Tuning an antibody against Arthrobacter acylphosphatase

The target is acylphosphatase from Arthrobacter: MNSPQSPSGSARDQIRVTARVSGLVQGVGFRYRVMRQALKLGLTGTVINQADGSVAITAEGLPSALDGLMEWVRSPSAPGAVENVEERHSPATGEFNGFDAG

The starting antibody Fv, numbered sequentially along each chain: VH: EVQLVESGGGLVQPGGSLRLSCAASGFTFSRYIMNWVRQAPGKGLEWVGEILNNGSGSTTHYAESVKGRFTISRDDSKNSLYLQMNSLKTEDTAVYYCARLGVLPRYALNPLDNEDPWGQGTTVTVSS VL: DIVMTQTPLSLSVTPGQPASISCKSSQSLGSSKYDGYLNWVLQKPGQSPQRLIYEVSYRASGVPDRFSGSGSGTDFTLKISRVEAEDVGVYYCMQDLNTDTFGQGTKLEIK

Co-folded model of the target and the binder:
């Protein structure tokens, strides 16, 4: 039996990505698809519509999983029409128990 | 150990209703997308629907063949997944599986997250 | 919806010989940077389905190394280098990029 090689998976190794996604991203199923991808990647956090039409993503987990999420967000697989993604990285706080939309 | 156990199957007439349950153990149920998949006699696997855990509510998506008739719900405090089936048709006759088709294993935080368990199934028969 | 098409739908193999199953998706199962949304599931006679291959090419726990997966974009292949009697069953590809849809299944039998 091959065990998958686990990433460094301790809570100490987790980071946070804070991103603002602009473009045609509200009312197009974008938040649902982000939640789905985040959950498949083992991430916690939120995806929240903003008053200016953008979407704010706060996601915590392993760096490799966050890279996967943000690559997907920038990819043609993401619904709507993403025009710009601003992202910042910081240490995870561990404050989230799942992945929610707002 | 990760386990999923379905229950609630049985014989029902067309137009009837039935509620299936799936009890989960061995993993943090609230962190996973859960799925129902069915298999009609002698046929292949057909995805029925999914339910996300998105905090204060649960977002669902359904196969076109069951949309409007089936409702997936979950109770994270009981580690339980449910399928409410209404307006049943003979073509809904199948073995129903609950499944965690969940975390991509390369990104797993927990070794048990690299498993992708299916239950043993519960049989629903819709006939006059 | 993403449609998954398997060929062949039935395969009869002499023990010890190789087998190959093709799976094509109606749209690409990933981006240029990540395309690991293709899985293979095996259902042995009288059993529940079990995951065989995840992320295109990675074997699930307990799966022998005679099974290998490959492919990208819309075209994927499962190979069994030497078929054994225990390999009989129905093989499904499954995409998990957008919802979870299955191919029609390929029934593997021993000649």
């Amino acid at each position: 039996m091959n065990s998958p090689q686990s990433p460094s998976g301790s809570a100490r190794d987790q980071i946070r990505v804070t991103a603002r996604v602009s473009g045609l991203v509200q009312g197009v199923g974008f938040r649902y698809r982000v939640m789905r991808q985040a959950l498949k990647l083992g991430l916690t956090g939120t995806v929240i519509n903003q008053a200016d039409g953008s979407v704010a993503i706060t996601a915590e987990g392993l760096p490799s999983a966050l890279d996967g999420l943000m690559e997907w967000v920038r990819s043609p697989s993401a619904p709507g029409a993403v025009e710009n993604v601003e992202e910042r990285h910081s240490p995870a706080t561990g404050e989230f128990n799942g992945f929610d939309a707002g | 150990e990760v386990q999923l156990v379905e229950s609630g199957g049985g014989l029902v007439q067309p137009g009837g209703s039935l509620r299936l349950s799936c009890a989960a153990s061995g993993f943090t149920f609230s962190r996973y997308i859960m799925n129902w998949v069915r298999q009609a006699p002698g046929k292949g696997l057909e995805w029925v629907g999914e339910i996300l855990n998105n905090g204060s509510g649960s977002t669902t998506h359904y196969a076109e063949s069951v949309k409007g008739r089936f409702t997936i719900s979950r109770d994270d405090s009981k580690n339980s997944l449910y399928l409410q089936m209404n307006s049943l048709k003979t073509e809904d006759t199948a073995v129903y599986y609950c499944a965690r088709l969940g975390v991509l294993p390369r990104y797993a935080l927990n070794p048990l997250d690299n498993e992708d368990p299916w239950g043993q199934g519960t049989t629903v028969t819709v006939s006059s | 919806d993403i449609v998954m098409t398997q060929t062949p739908l039935s395969l009869s193999v002499t023990p010890g010989q190789p087998a190959s199953i093709s799976c094509k998706s109606s749209q690409s199962l990933g981006s240029s940077k990540y395309d690991g949304y293709l899985n293979w599931v095996l259902q042995k006679p009288g059993q529940s389905p079990q995951r065989l291959i995840y992320e295109v090419s990675y074997r699930a726990s307990g799966v022998p190394d005679r099974f290998s997966g490959s492919g990208s974009g819309t075209d994927f292949t499962l190979k069994i280098s030497r078929v054994e009697a225990e390999d009989v069953g129905v093989y499904y590809c499954m995409q998990d990029l957008n919802t979870d849809t299955f191919g029609q299944g390929t029934k593997l039998e021993i000649k």

All structures and outcomes here are computed predictions, and none has been tested experimentally.

Problem: Is a mutant with heavy-chain Y32H and L101T expected to keep, gain or lose binding?

Solution: It is predicted to gain binding and becomes the current lead. Position 32 in CDR-H1 has no steady target contact with either side chain, and position 101 in CDR-H3 only grazes target Lys40 before and after. The benefit may be indirect: light-chain Asp96 and Leu97 gain backbone hydrogen bonds to target Lys40 and Arg33, respectively, although some CDR-H2 packing is lost.

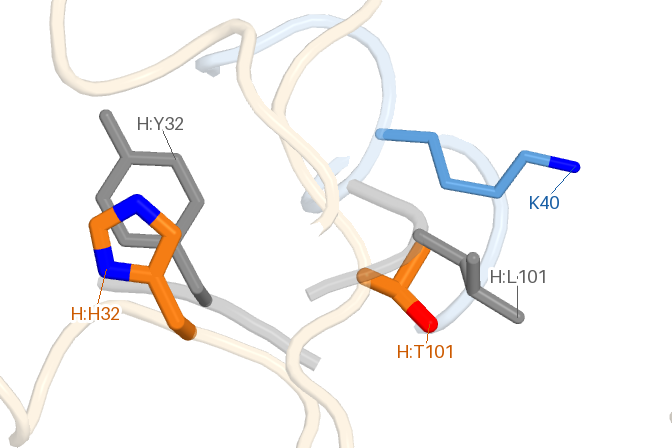
Heavy-chain L101T and Y32H with target Lys40, showing old side chains in gray, new ones in orange and the target in blue. Here and below, any dashes link polar atoms that lie close in one sampled model; some don't hold up in repeat predictions, and the text doesn't count them.

Problem: Should I prioritize heavy-chain S56I with light-chain D35G?

Solution: There is no particular reason to, as predicted binding is about the same and the current lead stays. Heavy-chain Ile56 brushes target Ala101 where serine had no steady contact, and light-chain position 35 remains uninvolved.

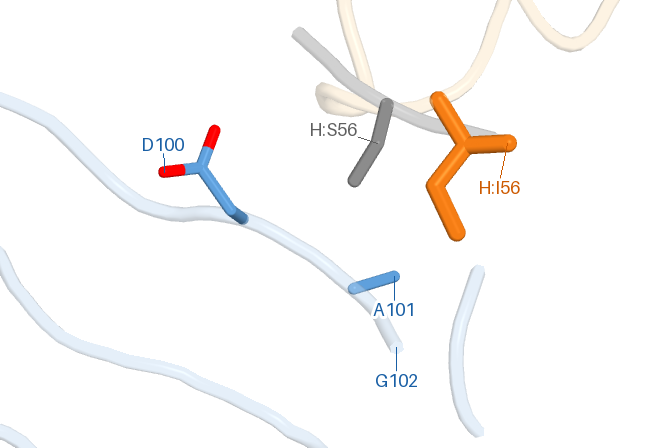
Heavy-chain S56I with target Asp100, Ala101 and Gly102.

Problem: If heavy-chain L52E and S56Y were made, would binding suffer?

Solution: Yes, modelled binding falls. In CDR-H2, Leu52 rests against target Tyr32, Met35 and Arg36, whereas glutamate keeps only Met35. The new Tyr56 lies against target Asp100, Ala101 and Gly102, and the pose shifts. A charged group may fit poorly where leucine supplies nonpolar packing.

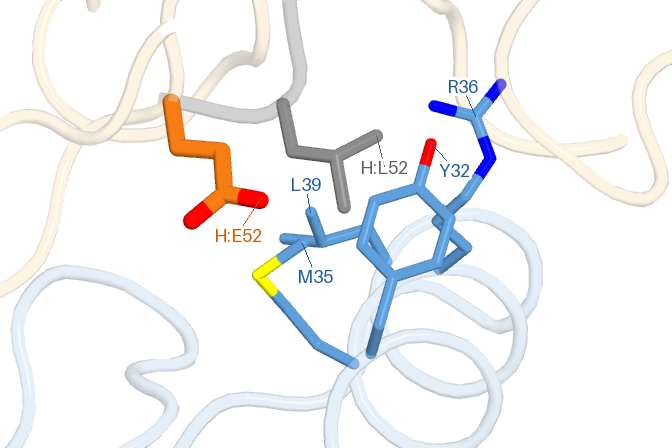
Heavy-chain L52E with target Tyr32, Met35, Arg36 and Leu39.

Problem: Is heavy-chain V103L with light-chain T99E likely to keep, gain or lose binding?

Solution: It is expected to lose binding. Heavy-chain Val103 sits against target Gly42, while the longer leucine meets Lys40 instead, in a shifted pose. Light-chain position 99 trades a backbone hydrogen bond to target Arg36 for a salt bridge with Arg33. Either substitution could be responsible.

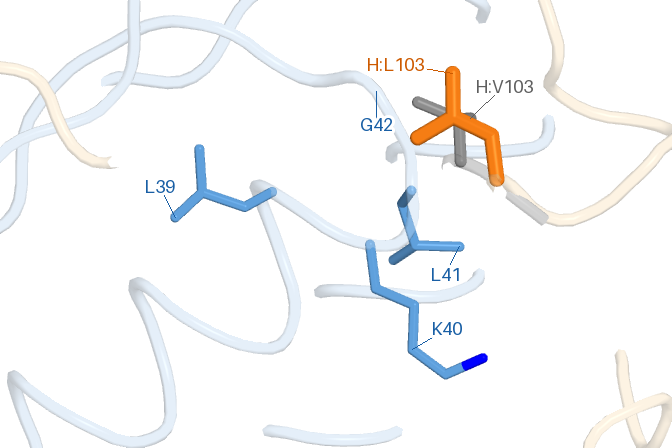
Heavy-chain V103L with target Leu39, Lys40, Leu41 and Gly42.

Problem: Does a mutant with heavy-chain R31K and P105T deserve priority?

Solution: No, predicted binding drops. The old residues only skim the target, while the lysine settles against target Asn97 and the threonine against Leu41. However, the pose moves, heavy-chain Val103 leaves target Gly42, and heavy-chain Leu104 loses its backbone-to-backbone hydrogen bond with target Lys40. The rigid proline may help hold CDR-H3 in place.

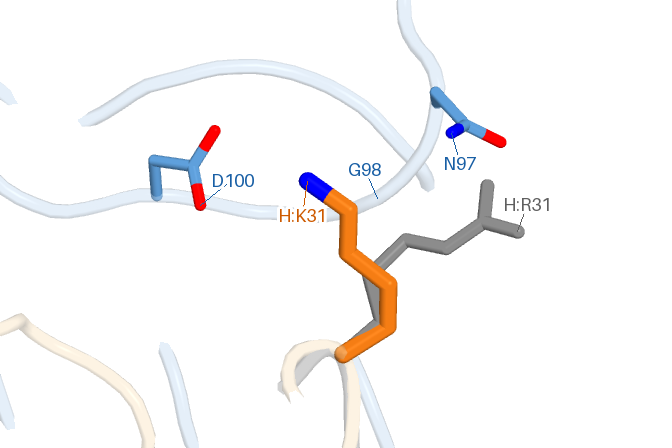
Heavy-chain R31K with target Asn97, Gly98 and Asp100, the old binder overlaid on the new pose.

Problem: Would binding suffer with heavy-chain Y107I and light-chain T99E?

Solution: Yes, it is computed to weaken. Heavy-chain Tyr107 spans target Leu41, Ser64 and Ala65, and isoleucine gives up Ser64, suggesting that the ring covers this patch better. Light-chain Glu99 again pairs with target Arg33 in place of the backbone bond to Arg36, so the cost may be shared.

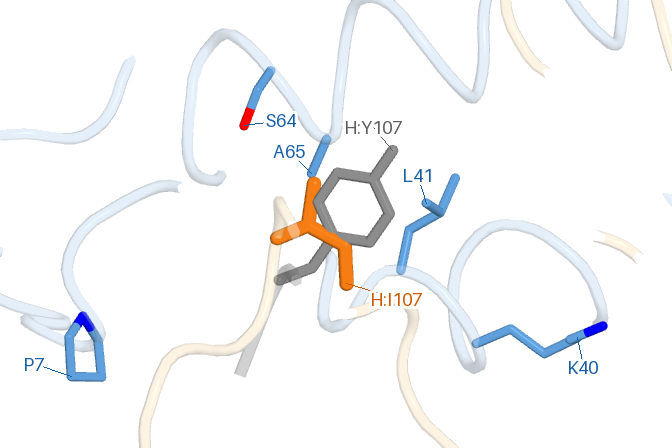
Heavy-chain Y107I with target Pro7, Lys40, Leu41, Ser64 and Ala65.

Problem: Should I expect heavy-chain Y107D with light-chain Y54F to keep, gain or lose binding?

Solution: Expect a large loss. The aspartate touches target Leu62 and hydrogen-bonds to Ser64, but gives up tyrosine's packing on Leu41, Ser64 and Ala65. The pose shifts, breaking the hold of heavy-chain Val103 and Leu104 on target Gly42 and Lys40. The light-chain framework substitution loses only a faint contact with target Pro4, so a small charged residue on a largely nonpolar patch is the likelier cause.

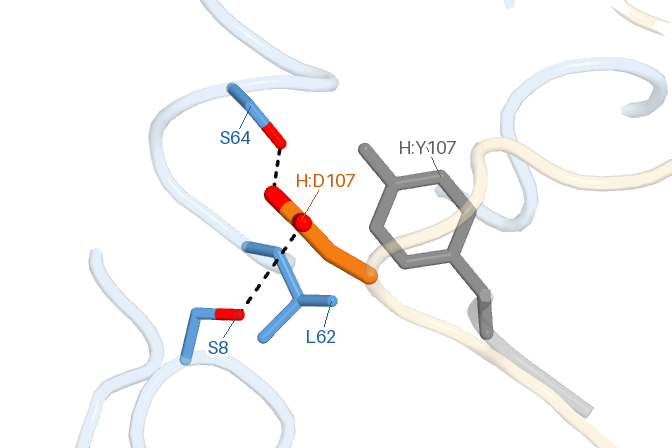
Heavy-chain Y107D with target Ser8, Leu62 and Ser64, the old binder overlaid on the new pose.

Problem: Should heavy-chain L52I with light-chain D100Y be high on the list to make?

Solution: Not especially, since predicted binding hardly changes, and the current lead stands. Isoleucine preserves leucine's contacts with target Tyr32, Met35 and Arg36, as suits a similar nonpolar side chain. Light-chain position 100 loses its salt bridge with target Arg36, but added CDR-H2 packing and a light-chain Ser31 hydrogen bond to target Glu71 may compensate.

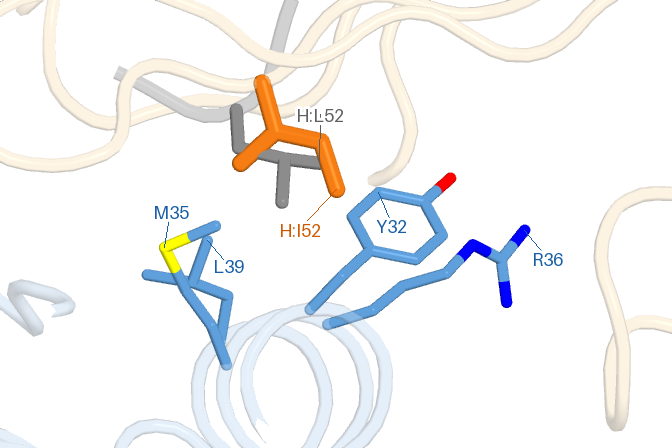
Heavy-chain L52I with target Tyr32, Met35, Arg36 and Leu39.

Problem: If heavy-chain G102Q and light-chain R59M were made, would binding suffer?

Solution: No, it is predicted to hold steady, and the current lead is kept. Glutamine, like glycine, only grazes target Lys40. Methionine drops the CDR-L2 arginine's contacts with target Met1, Asn2 and Ser3, which suggests that this grip on the target's tip is dispensable.

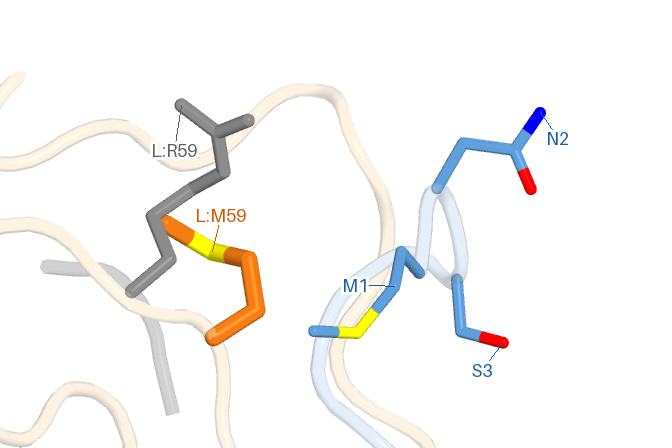
Light-chain R59M with target Met1, Asn2 and Ser3.

Problem: Is heavy-chain L52W with light-chain T99M expected to keep, gain or lose binding?

Solution: The predicted loss is large. Tryptophan keeps leucine's partners and adds target Leu39, but the pose shifts and heavy-chain Glu50 loses its hydrogen bond to target Tyr32 and its packing against Arg36. Light-chain position 99 also loses its backbone bond to target Arg36. The extra bulk may crowd this polar network.

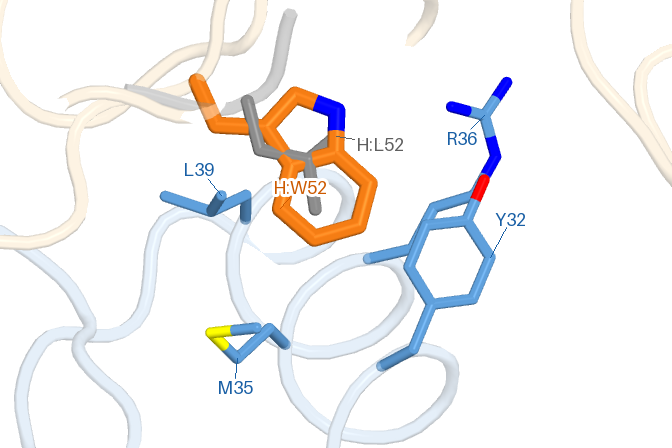
Heavy-chain L52W with target Tyr32, Met35, Arg36 and Leu39.

Problem: Should I prioritize heavy-chain G102P with light-chain G36T?

Solution: Yes, predicted binding rises, and this mutant becomes the current lead. Neither new residue steadily touches the target, and the glycines made little or no contact. Elsewhere, light-chain Tyr37 gains packing against target Lys40 and light-chain Leu97 a backbone bond to target Arg36, while light-chain Asp96 loses its salt bridge with target Lys40. Replacing flexible glycines may steady CDR-H3 and CDR-L1.

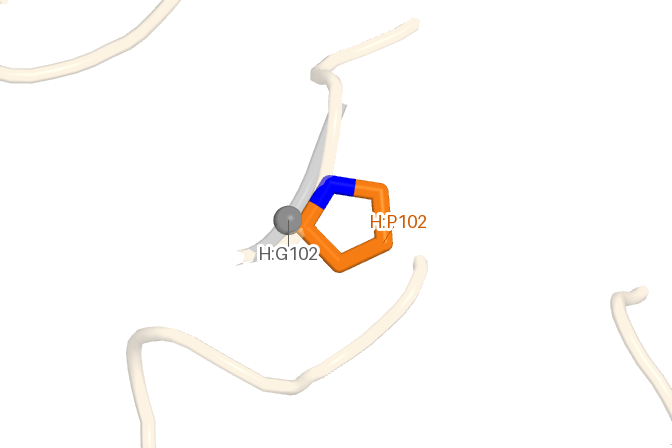
Heavy-chain G102P, with no target residue near enough to draw.

Problem: Would binding suffer with heavy-chain E50W and light-chain K33Y?

Solution: Yes, modelled binding falls sharply. Heavy-chain Glu50 hydrogen-bonds to target Tyr32 and forms a salt bridge with Arg36, whereas tryptophan merely lies against that arginine. Light-chain position 33 also loses its backbone bond to target Glu71. Packing seems a poor replacement for these polar links.

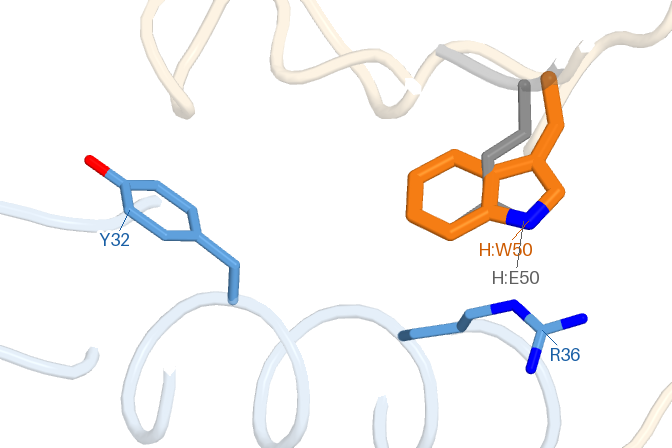
Heavy-chain E50W with target Tyr32 and Arg36.

Problem: Is heavy-chain E50L with light-chain S32P likely to keep, gain or lose binding?

Solution: It is predicted to lose a great deal. Leucine touches target Arg36 but lacks glutamate's salt bridge and hydrogen bond. In CDR-L1, proline loses serine's contact with target Glu71, and neighboring light-chain Lys33 loses its bond there too. Heavy-chain Glu50 looks important, though both mutants that replace it also disturb CDR-L1.

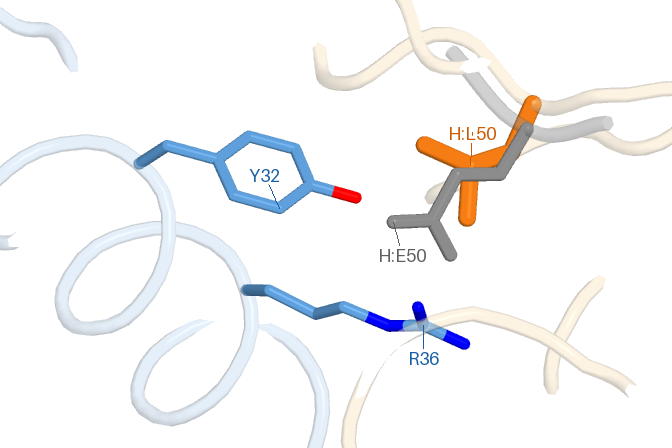
Heavy-chain E50L with target Tyr32 and Arg36.

Problem: Does heavy-chain L52R with light-chain D96S deserve priority?

Solution: No, predicted binding is far worse. The mutant cannot be placed reliably on the target, so there are no new contacts to interpret. In the current lead, the leucine meets target Tyr32, Met35 and Arg36, and the aspartate makes backbone bonds to Arg36 and Lys40. Adding a positive charge and removing a negative one plausibly repels this basic surface.

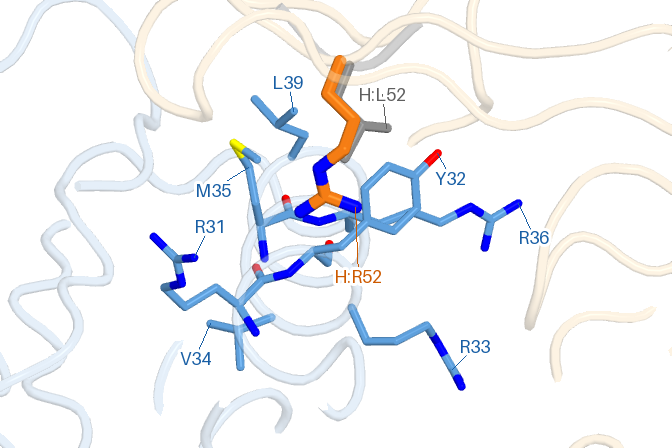
Heavy-chain L52R overlaid on the earlier design's pose, with target Arg31 through Arg36 and Leu39.

Problem: If heavy-chain R31T and light-chain G30K were made, would binding suffer?

Solution: No, it is predicted to improve, making this the current lead. Threonine gives up arginine's hydrogen bond and packing with target Asn97 for glancing contacts, and light-chain position 30 has no steady contact either way. The gain may arise elsewhere: heavy-chain Arg106 adds a backbone bond to target Ser8, light-chain Ser32 meets target Gly68, and light-chain Lys33 forms a salt bridge with target Asp67.

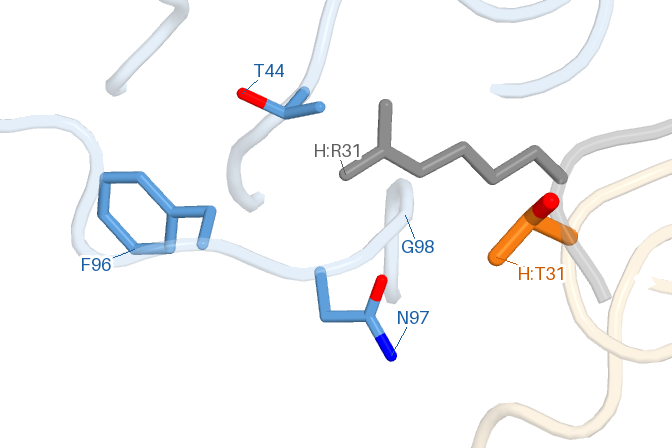
Heavy-chain R31T with target Thr44, Phe96, Asn97 and Gly98.

Problem: Should I expect light-chain A60N and T99E to keep, gain or lose binding?

Solution: Binding is expected to stay about level, so the current lead remains. Position 60 swaps a faint contact with target Gln5 for one with Pro4. Position 99 loses its backbone bond to target Arg36, perhaps offset by new light-chain bonds to target Asn2 and Gln5. T99E therefore does not always bring a predicted loss.

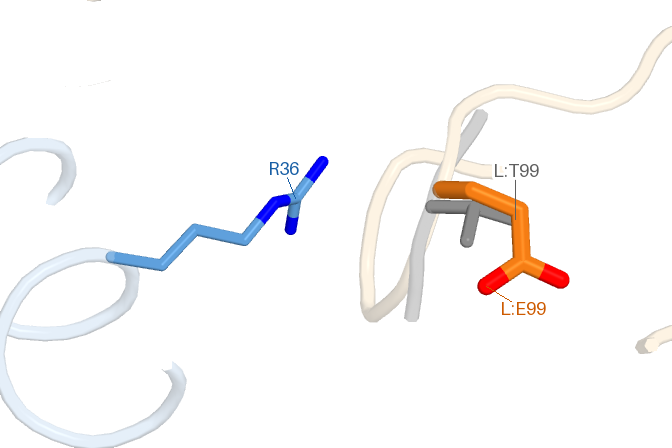
Light-chain T99E with target Arg36.

Problem: Should I prioritize heavy-chain R106H with light-chain R59K?

Solution: There is little reason to, as computed binding is about equal and the current lead stays. Histidine retains the backbone-to-backbone bond with target Ser8, though another bond to that serine goes, and lysine retains the backbone bond to target Gln5. Such bonds may depend little on the side chain.

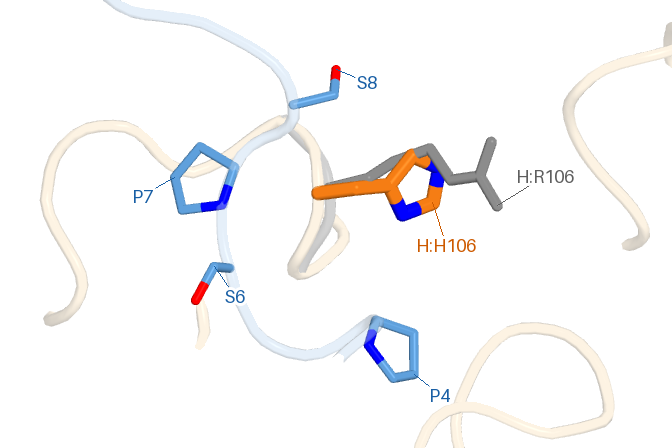
Heavy-chain R106H with target Pro4, Ser6, Pro7 and Ser8.

The best design carries heavy-chain R31T, Y32H, L101T and G102P with light-chain G30K and G36T. It is predicted to bind far better than the start, with a confidently modelled interface. Its sequence is: VH: EVQLVESGGGLVQPGGSLRLSCAASGFTFSTHIMNWVRQAPGKGLEWVGEILNNGSGSTTHYAESVKGRFTISRDDSKNSLYLQMNSLKTEDTAVYYCARTPVLPRYALNPLDNEDPWGQGTTVTVSS VL: DIVMTQTPLSLSVTPGQPASISCKSSQSLKSSKYDTYLNWVLQKPGQSPQRLIYEVSYRASGVPDRFSGSGSGTDFTLKISRVEAEDVGVYYCMQDLNTDTFGQGTKLEIK

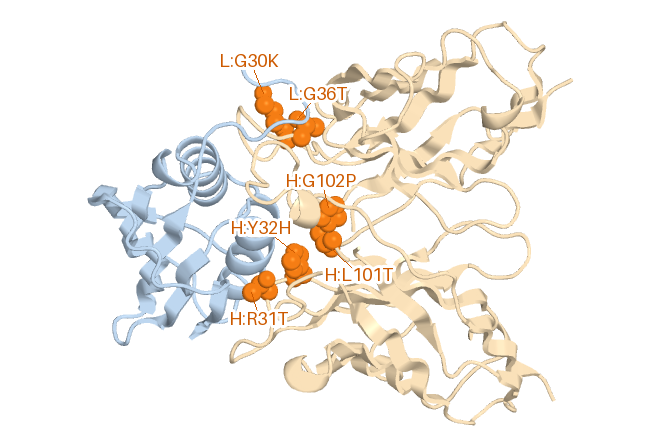
The final complex, with the target in pale blue, the binder in pale orange and side chains that differ from the start as orange spheres.

What does this target want from a binder? The predictions favor an acidic partner for the target helix bearing Tyr32, Arg36 and Lys40. Heavy-chain Glu50 bonds to the first two, light-chain Asp96 pairs with the lysine, and CDR-L3 adds backbone hydrogen bonds. The salt bridge from light-chain Asp100 appears more replaceable. Alongside these, heavy-chain position 52 does best with a medium nonpolar side chain, leucine or isoleucine.

In CDR-H3, the predictions favor Val103 and Leu104 held against target Gly42 and Lys40, and Tyr107 across target Leu41, Ser64 and Ala65. They also favor keeping CDR-L1 against target Asp67, Gly68 and Glu71. Gains come mainly from loop positions beside the principal contacts, including glycines replaced by less flexible residues.

The predictions disfavor removing the acid at heavy-chain position 50, adding charge or bulk at 52, and replacing the ring at 107 with a smaller or charged side chain. Because every mutant pairs two substitutions, each of these single-position preferences remains an inference.